Designing a minibinder against a Roseovarius glutathione-dependent formaldehyde-activating enzyme

The surface covered by the binder lay on the glutathione-dependent formaldehyde-activating enzyme of Roseovarius, where a floor of strands, rich in aromatic side chains, was bordered by loops carrying both charged and hydrophobic residues. Every structure and binding outcome here was computed, with no measured affinity behind it.

The target sequence was: MIKGACLCGAVAFRLEGKARDILGCHCGQCRKQSGFYWAATSVADEGLVMERDDGLAWFQSSQMARRGFCKICGSGLFWKPEDAPRTVVAAASLEPGHGLKMTAHVFLEDKGDYYEIGDGLPQFARFSGGENA

The starting binder, with 73 residues in four helices, was: GERAELLIELARELLQILDEKFGGSEELAQYFGPADVADVEFDAEDMSDEEIERAERRMRARFDRILRRREAQ

A model of the two together, with the target as the first chain:
Amino acid sequence: MIKGACLCGAVAFRLEGKARDILGCHCGQCRKQSGFYWAATSVADEGLVMERDDGLAWFQSSQMARRGFCKICGSGLFWKPEDAPRTVVAAASLEPGHGLKMTAHVFLEDKGDYYEIGDGLPQFARFSGGENA
Amino acid sequence: GERAELLIELARELLQILDEKFGGSEELAQYFGPADVADVEFDAEDMSDEEIERAERRMRARFDRILRRREAQ
């Protein structure tokens, strides 16, 4: 069980069940919403348990996916695809000590020009396991 | 197992087809975000054969829905 929250605490949750290794996503939407690239894990939908949702709001970021954020403090927290049974969760929103690690970078074709990646992890131009960047 | 590997390979094949039809990686990312193949790989480790069959049907249905919605634009 891993706990998480937005900056102000108006959105609080726990992750139950298995959480996937963290991926760093460099796509344009992830960069605009996070201010950098976005590091995130995922859990099954039923494994995301809201403890407080006073601030939770959703933005339909594409035809088939929405992004959850806190409308009070602005924290970007979730990415939810409409037709998949999993929710992607911001790694930065999780309480320390969860043990999850980032294992790869995806959508490097869309990388911002304001940073370098020096962690030695696999870098994919698009989806994980696809073309190398 | 073998069925799990086939499911992962199907996910990659469907994404490659969508990538060819889309105008670039930015559009692809809007549907699949930071983890769709990795989510399939992660889930498949512990799935029964019945769960894999259900996941395959869900994946094909999602692929068809994405194509229909994009082509309707």

Each variant was built on the best design so far, the current lead, and compared with it. Edited residues always belonged to the binder.

We begin with Leu15Arg, in the first helix, where leucine lay against target Phe127. This variant was predicted to bind tighter than the starting design and became the current lead. Arginine kept the contact, while binder Pro34 reached target Cys30 and binder Asp36 reached target Leu23 and Ser128. Arginine may suit an exposed ring, since its stem can cover it while its charge stays in water.

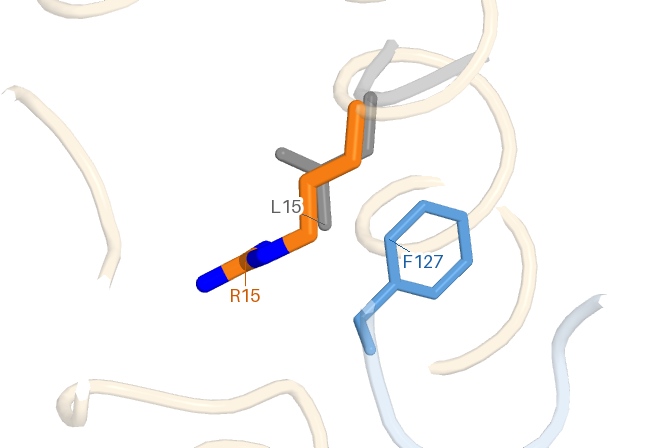
Leu15Arg beside target Phe127, with the old side chain gray, the new one orange and target residues blue. The close-ups each come from a single predicted structure, whose polar contacts are dashed; only those that persist from model to model count as bonds in the text.

Glu26Val/Gln30Asn/Ala35Pro/Phe42Tyr came next. On the target, Glu26 had hydrogen-bonded to the Gly28 backbone, Gln30 to Ser62, Ala35 had touched Trp79, and Phe42 had covered Lys18, Ala19 and Arg20. The combination made predicted binding much weaker. No reliable bound arrangement emerged, and no single edit could be blamed.

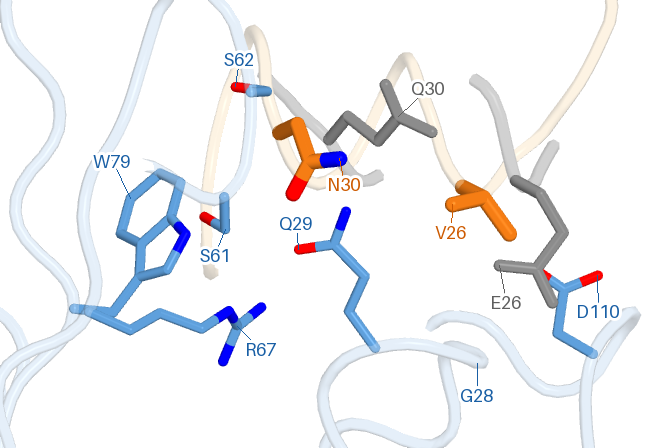
Gln30Asn and Glu26Val near target Gly28, Ser62 and Asp110.

Arg62Tyr, in the fourth helix, replaced an arginine that hydrogen-bonded to the backbone of target Glu82 and rested on target Asp83. With it, the binder was expected to bind far less tightly. Tyrosine touched target Met64 and Asp83 but lacked the hydrogen bond. This acidic loop probably favored a positive hydrogen-bond donor.

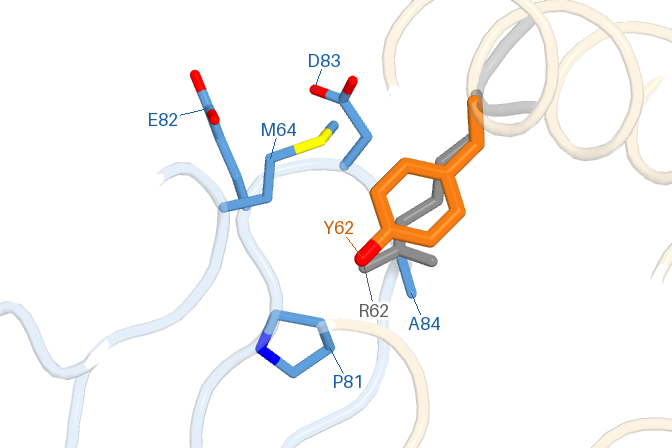
Arg62Tyr with target Met64, Glu82 and Asp83.

Phe42Val, in the third helix, removed the ring lying across target Lys18, Ala19 and Arg20. Against the current lead, the variant came out weaker in the prediction. Valine missed Ala19, and binder Asp36 and Val37 left target Phe127, although binder Glu45 gained a salt bridge to target Lys18. The smaller side chain may have covered this patch less well.

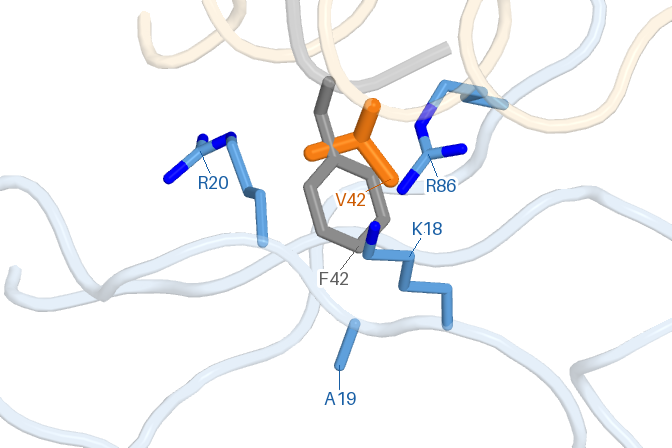
Phe42Val with target Lys18, Ala19 and Arg20.

Ile66Val shortened a fourth-helix side chain resting on target Met64. The edit weakened modelled binding. Valine still reached the methionine, but binder Arg62 lost its hydrogen bond to target Glu82. Even one carbon fewer may have changed how this helix sat.

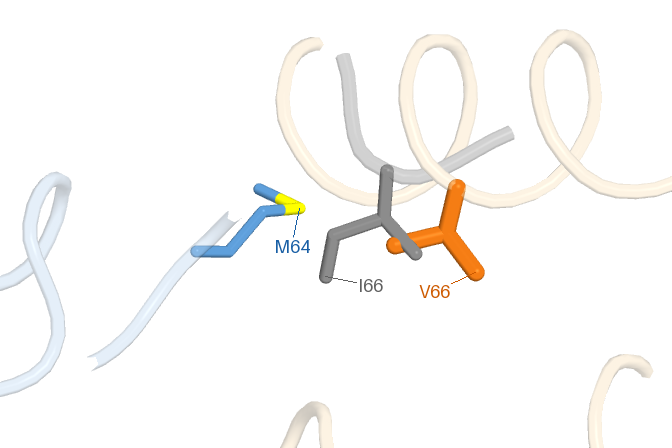
Ile66Val beside target Met64.

Ala38Gly took the methyl group from a third-helix residue that only grazed target Arg20, Leu23 and Ser128. With glycine, the binder was expected to bind less tightly, despite a backbone hydrogen bond to Ser128. The contacts did not explain this, though glycine generally destabilizes helices.

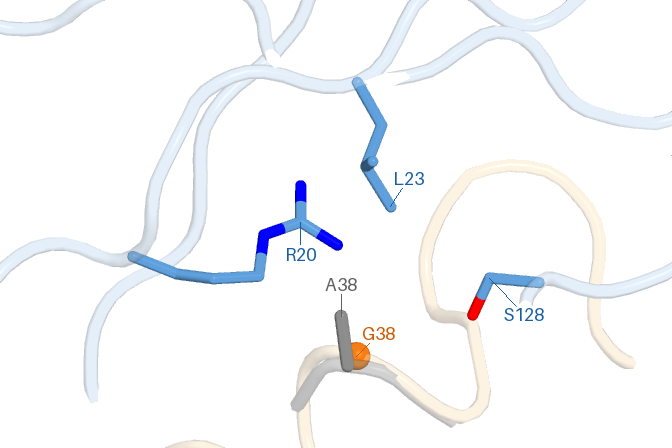
Ala38Gly near target Arg20, Leu23 and Ser128.

In Arg15Thr/Phe42Tyr/Arg62His/Arg65Ile, the outgoing residues had met, respectively, target Phe127, the stretch from Lys18 to Arg20, Glu82 with Asp83, and Met64 with Asp83. This variant fell far below the current lead in predicted binding, and its placement was uncertain. Removing both arginines from the acidic loop was a plausible cause, but the edits could not be separated.

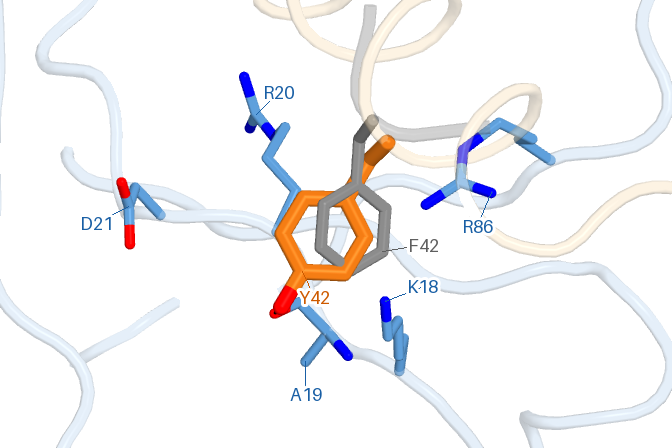
Phe42Tyr near target Lys18, Ala19 and Arg20.

Ala35Phe enlarged a residue in the binder's central loop that touched target Trp79. It made computed binding much weaker. The ring reached widely, to target Leu23, Cys25, Trp38, Ala40, Trp79 and Val88, but binder Ala29 lost target Cys27 and Phe107, and binder Ser25 left target Arg126. The extra bulk seemed to lever the second helix out of place.

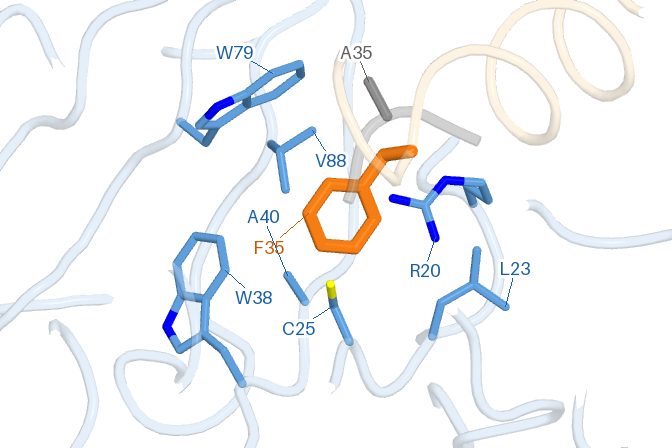
Ala35Phe among target Leu23, Cys25, Trp38, Trp79 and Val88.

Asp43Tyr replaced a third-helix aspartate that formed a salt bridge with target Arg86. With tyrosine there, far looser binding was expected. It hydrogen-bonded to Arg86 and the target Lys18 backbone, but these neutral bonds apparently could not replace the charge pair.

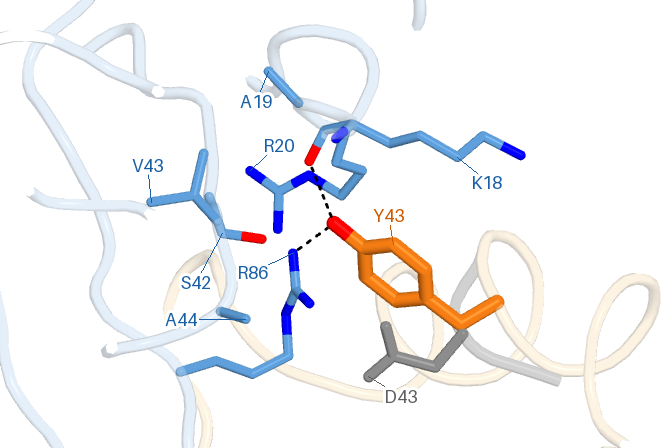
Asp43Tyr with target Lys18 and Arg86.

Phe42Ile returned to the ring over target Lys18, Ala19 and Arg20. Set beside the current lead, this variant was predicted to bind more weakly. Its contacts shifted just as valine's had, including the loss of Ala19, suggesting that an extra carbon did not restore the ring's reach.

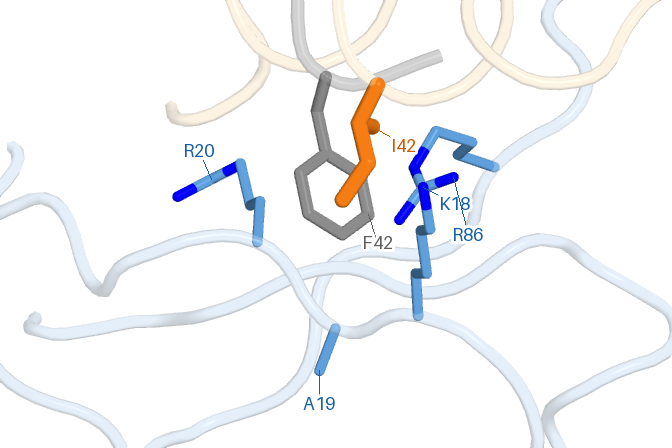
Phe42Ile with target Lys18, Ala19 and Arg20.

Asp19Tyr changed a first-helix aspartate that formed a salt bridge with target Arg126. The edit strengthened predicted binding, and this variant, retaining Arg15, became the current lead. Tyrosine lay against target Arg126 and Glu109 and hydrogen-bonded to the latter, while binder Arg12 bonded to the target Ser128 backbone. A neutral ring with a hydroxyl probably suited this mixture of charges better than an acid.

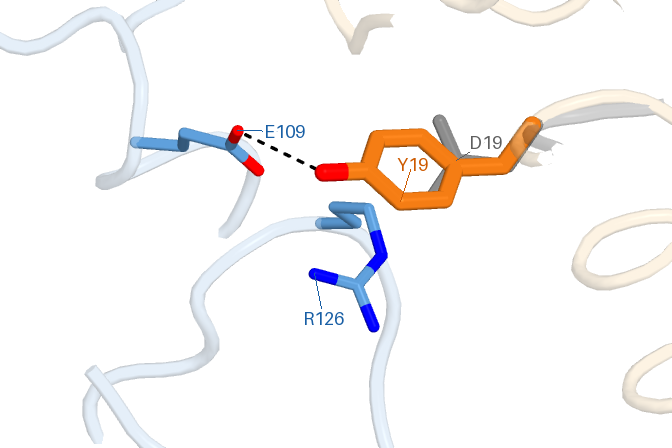
Asp19Tyr with target Glu109 and Arg126.

Ile8Arg/Arg15Leu/Phe42Asp/Arg69Glu followed. Ile8 had no lasting target contact, Arg15 touched target Phe127, Phe42 covered target Lys18 to Arg20, and Arg69 met target Met64 and paired with Glu82. With these edits, the binder was expected to bind far less tightly, and no dependable complex was obtained. Placing an acid near Glu82 may have contributed, though that edit was not isolated.

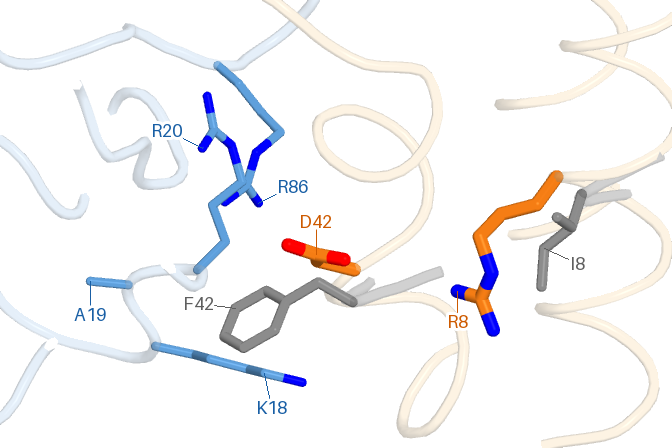
Phe42Asp and Ile8Arg, with target Lys18, Ala19, Arg20 and Arg86.

Phe42Pro put proline in place of that same ring over target Lys18 to Arg20. The variant was modelled as a much weaker binder than the current lead. Proline only brushed target Lys18 and Arg86, and binder Asp43 and Asp46 lost their salt bridges. Lacking a backbone amide hydrogen, proline likely distorted the helix carrying those acids.

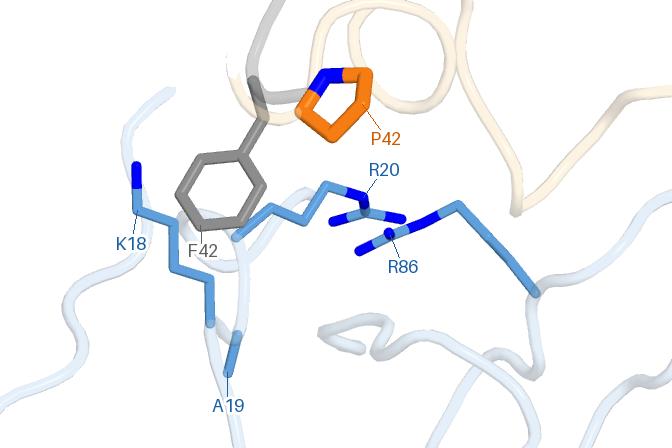
Phe42Pro near target Lys18, Arg20 and Arg86.

Ala38Pro altered the alanine lightly touching target Arg20, Leu23 and Ser128. It sharply reduced predicted binding. Proline made no lasting contact, and binder Arg12 and Asp36 lost their holds on target Ser128 and Leu23, respectively. Taken with glycine, this suggested that alanine mattered mainly for backbone shape.

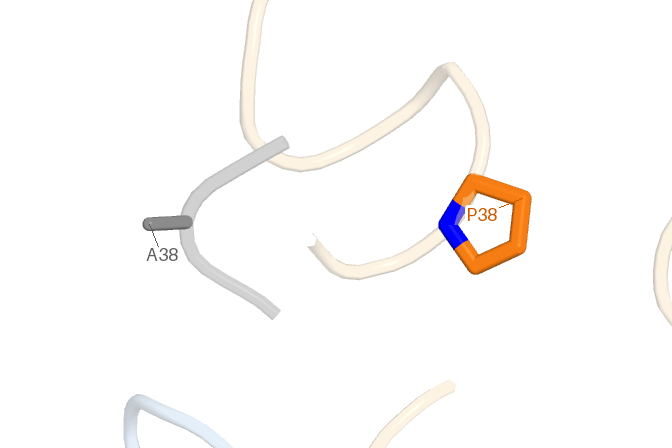
Ala38Pro, with the old binder laid onto the new pose and no target residue close enough to draw.

Pro34Glu replaced the loop proline nestled among target Cys25, Cys30, Trp38, Trp79 and Val88. With glutamate, the binder was expected to hold less tightly. Contact with Cys30 and Trp79 disappeared. A flexible, charged side chain was probably a poor match for this hydrophobic hollow.

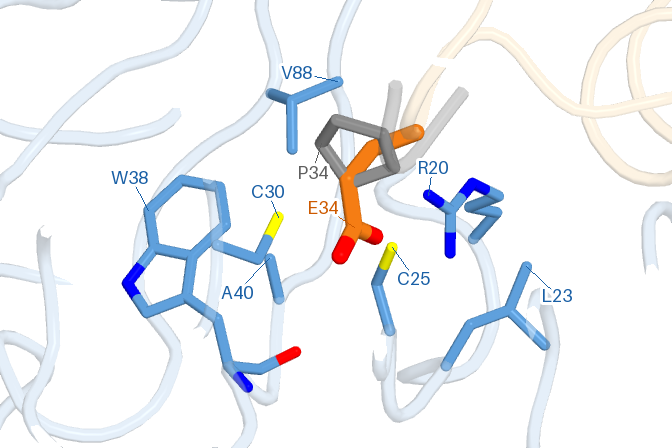
Pro34Glu among target Cys25, Cys30, Trp38 and Val88.

Next door, Gly33Pro changed a glycine that skimmed target Cys25, Trp79 and Phe107. Compared with the current lead, the variant had far weaker predicted binding. Proline rested on Trp79, but binder Arg12, Asp36 and Arg58 all lost target contacts. The turn may have needed backbone angles that glycine allows and proline forbids.

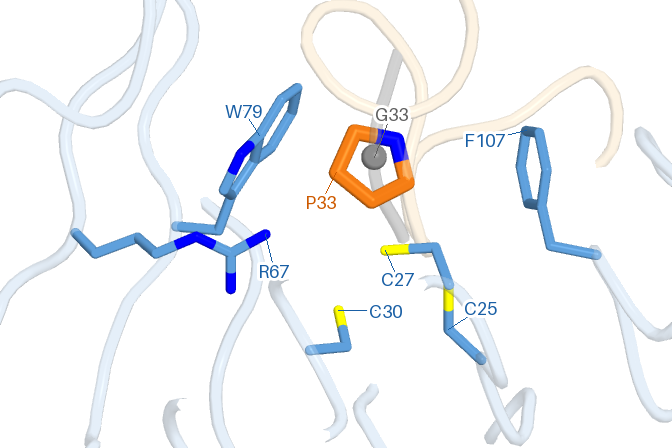
Gly33Pro near target Cys25, Trp79 and Phe107.

Arg15Glu/Ser25Leu/Gln30His/Phe32Trp spanned the first two helices. On the target, Arg15 had touched Phe127, Ser25 had hydrogen-bonded to Asp110 beside Phe107, Glu109 and Arg126, Gln30 had bonded to Ser62, and Phe32 had grazed Trp79. Together the edits made modelled binding much weaker. Glu15 and His30 found hydrogen bonds to target Ser128 and Gln29, respectively, and Trp32 added little, while Leu25 lost the Asp110 bond and binder Arg12 left target Phe127. Those losses may have outweighed the gains, though individual effects remained unknown.

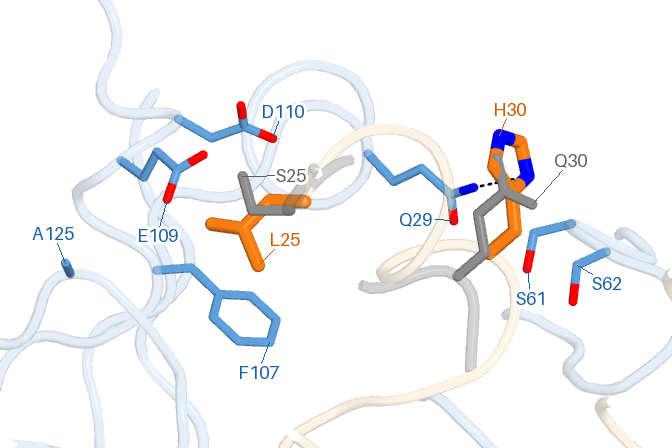
Ser25Leu and Gln30His with target Gln29, Ser62, Phe107 and Asp110.

Then came Phe32Val/Phe42Val/Arg69Ile/Glu71Ala. Phe32 had scarcely reached target Trp79, Phe42 covered target Lys18 to Arg20, Arg69 met target Met64 and Glu82, and Glu71 had no lasting partner. With this set, the binder was expected to bind more tightly, and it became the current lead. Val32 settled on target Phe107, Val42 kept Lys18 and Arg20, Ile69 lay on target Gln63 and Met64, and Ala71 stayed clear. Binder Arg65 took over the salt bridge to target Glu82, and binder Glu45 paired with target Lys18. Since Phe42Val alone had weakened predicted binding, the other edits probably compensated for it or changed its setting, but none could be credited individually.

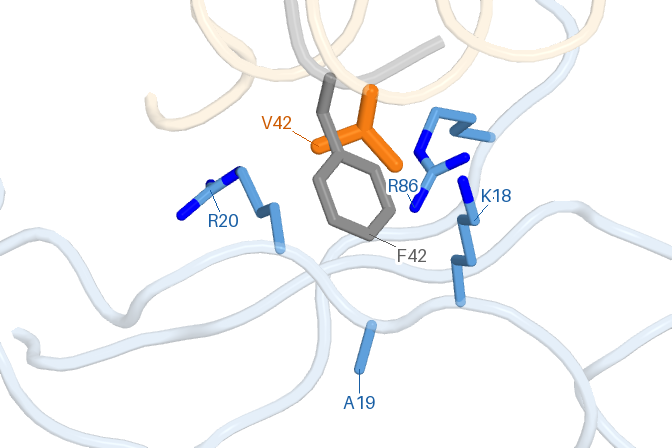
Phe42Val with target Lys18, Ala19, Arg20 and Arg86.

That variant was the best overall, carrying Leu15Arg/Asp19Tyr/Phe32Val/Phe42Val/Arg69Ile/Glu71Ala. It was predicted to bind far better than the start, with a confidently modelled interface.

Its sequence was: GERAELLIELARELRQILYEKFGGSEELAQYVGPADVADVEVDAEDMSDEEIERAERRMRARFDRILRIRAAQ

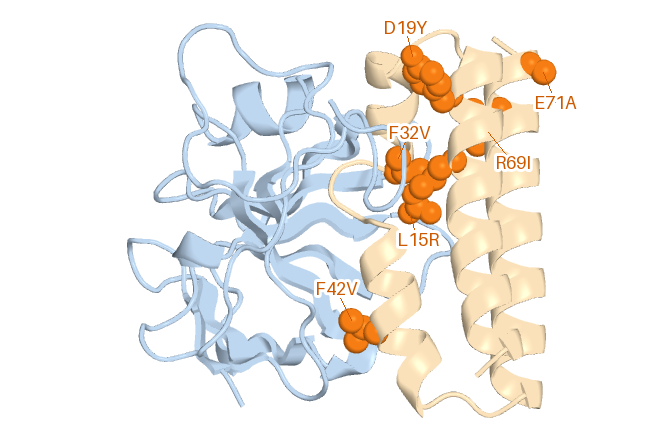
The final complex, with the target pale blue, the binder pale orange and side chains that differ from the start as orange spheres.

So what did this target want? At the center, the predictions favored a compact binder loop, with Gly33 at the turn, Pro34 in the hollow around target Trp38 and Trp79, and a small Ala35. On one flank, they favored binder Arg15 against target Phe127 and Tyr19 between target Glu109 and Arg126. Binder Ser25 bonded to target Asp110, and Val32 covered target Phe107, though neither position was tested alone.

Elsewhere, the favored design matched charges. Binder Asp39, Asp43, Glu45 and Asp46 faced target Arg20, Arg86 and Lys18, while binder Arg62 and Arg65 faced target Glu82 and Asp83, and Ile66 and Ile69 covered target Met64. At binder position 42, phenylalanine beat every lone replacement, and valine appeared in a better design only alongside other edits.

The predictions argued against proline at binder positions 33, 38 and 42, glycine at 38, an acid at 34, a large ring at 35, valine at 66, and tyrosine in place of the charges at 43 and 62. A side chain that touched more of the target was no advantage when the rest of the binder lost its seating.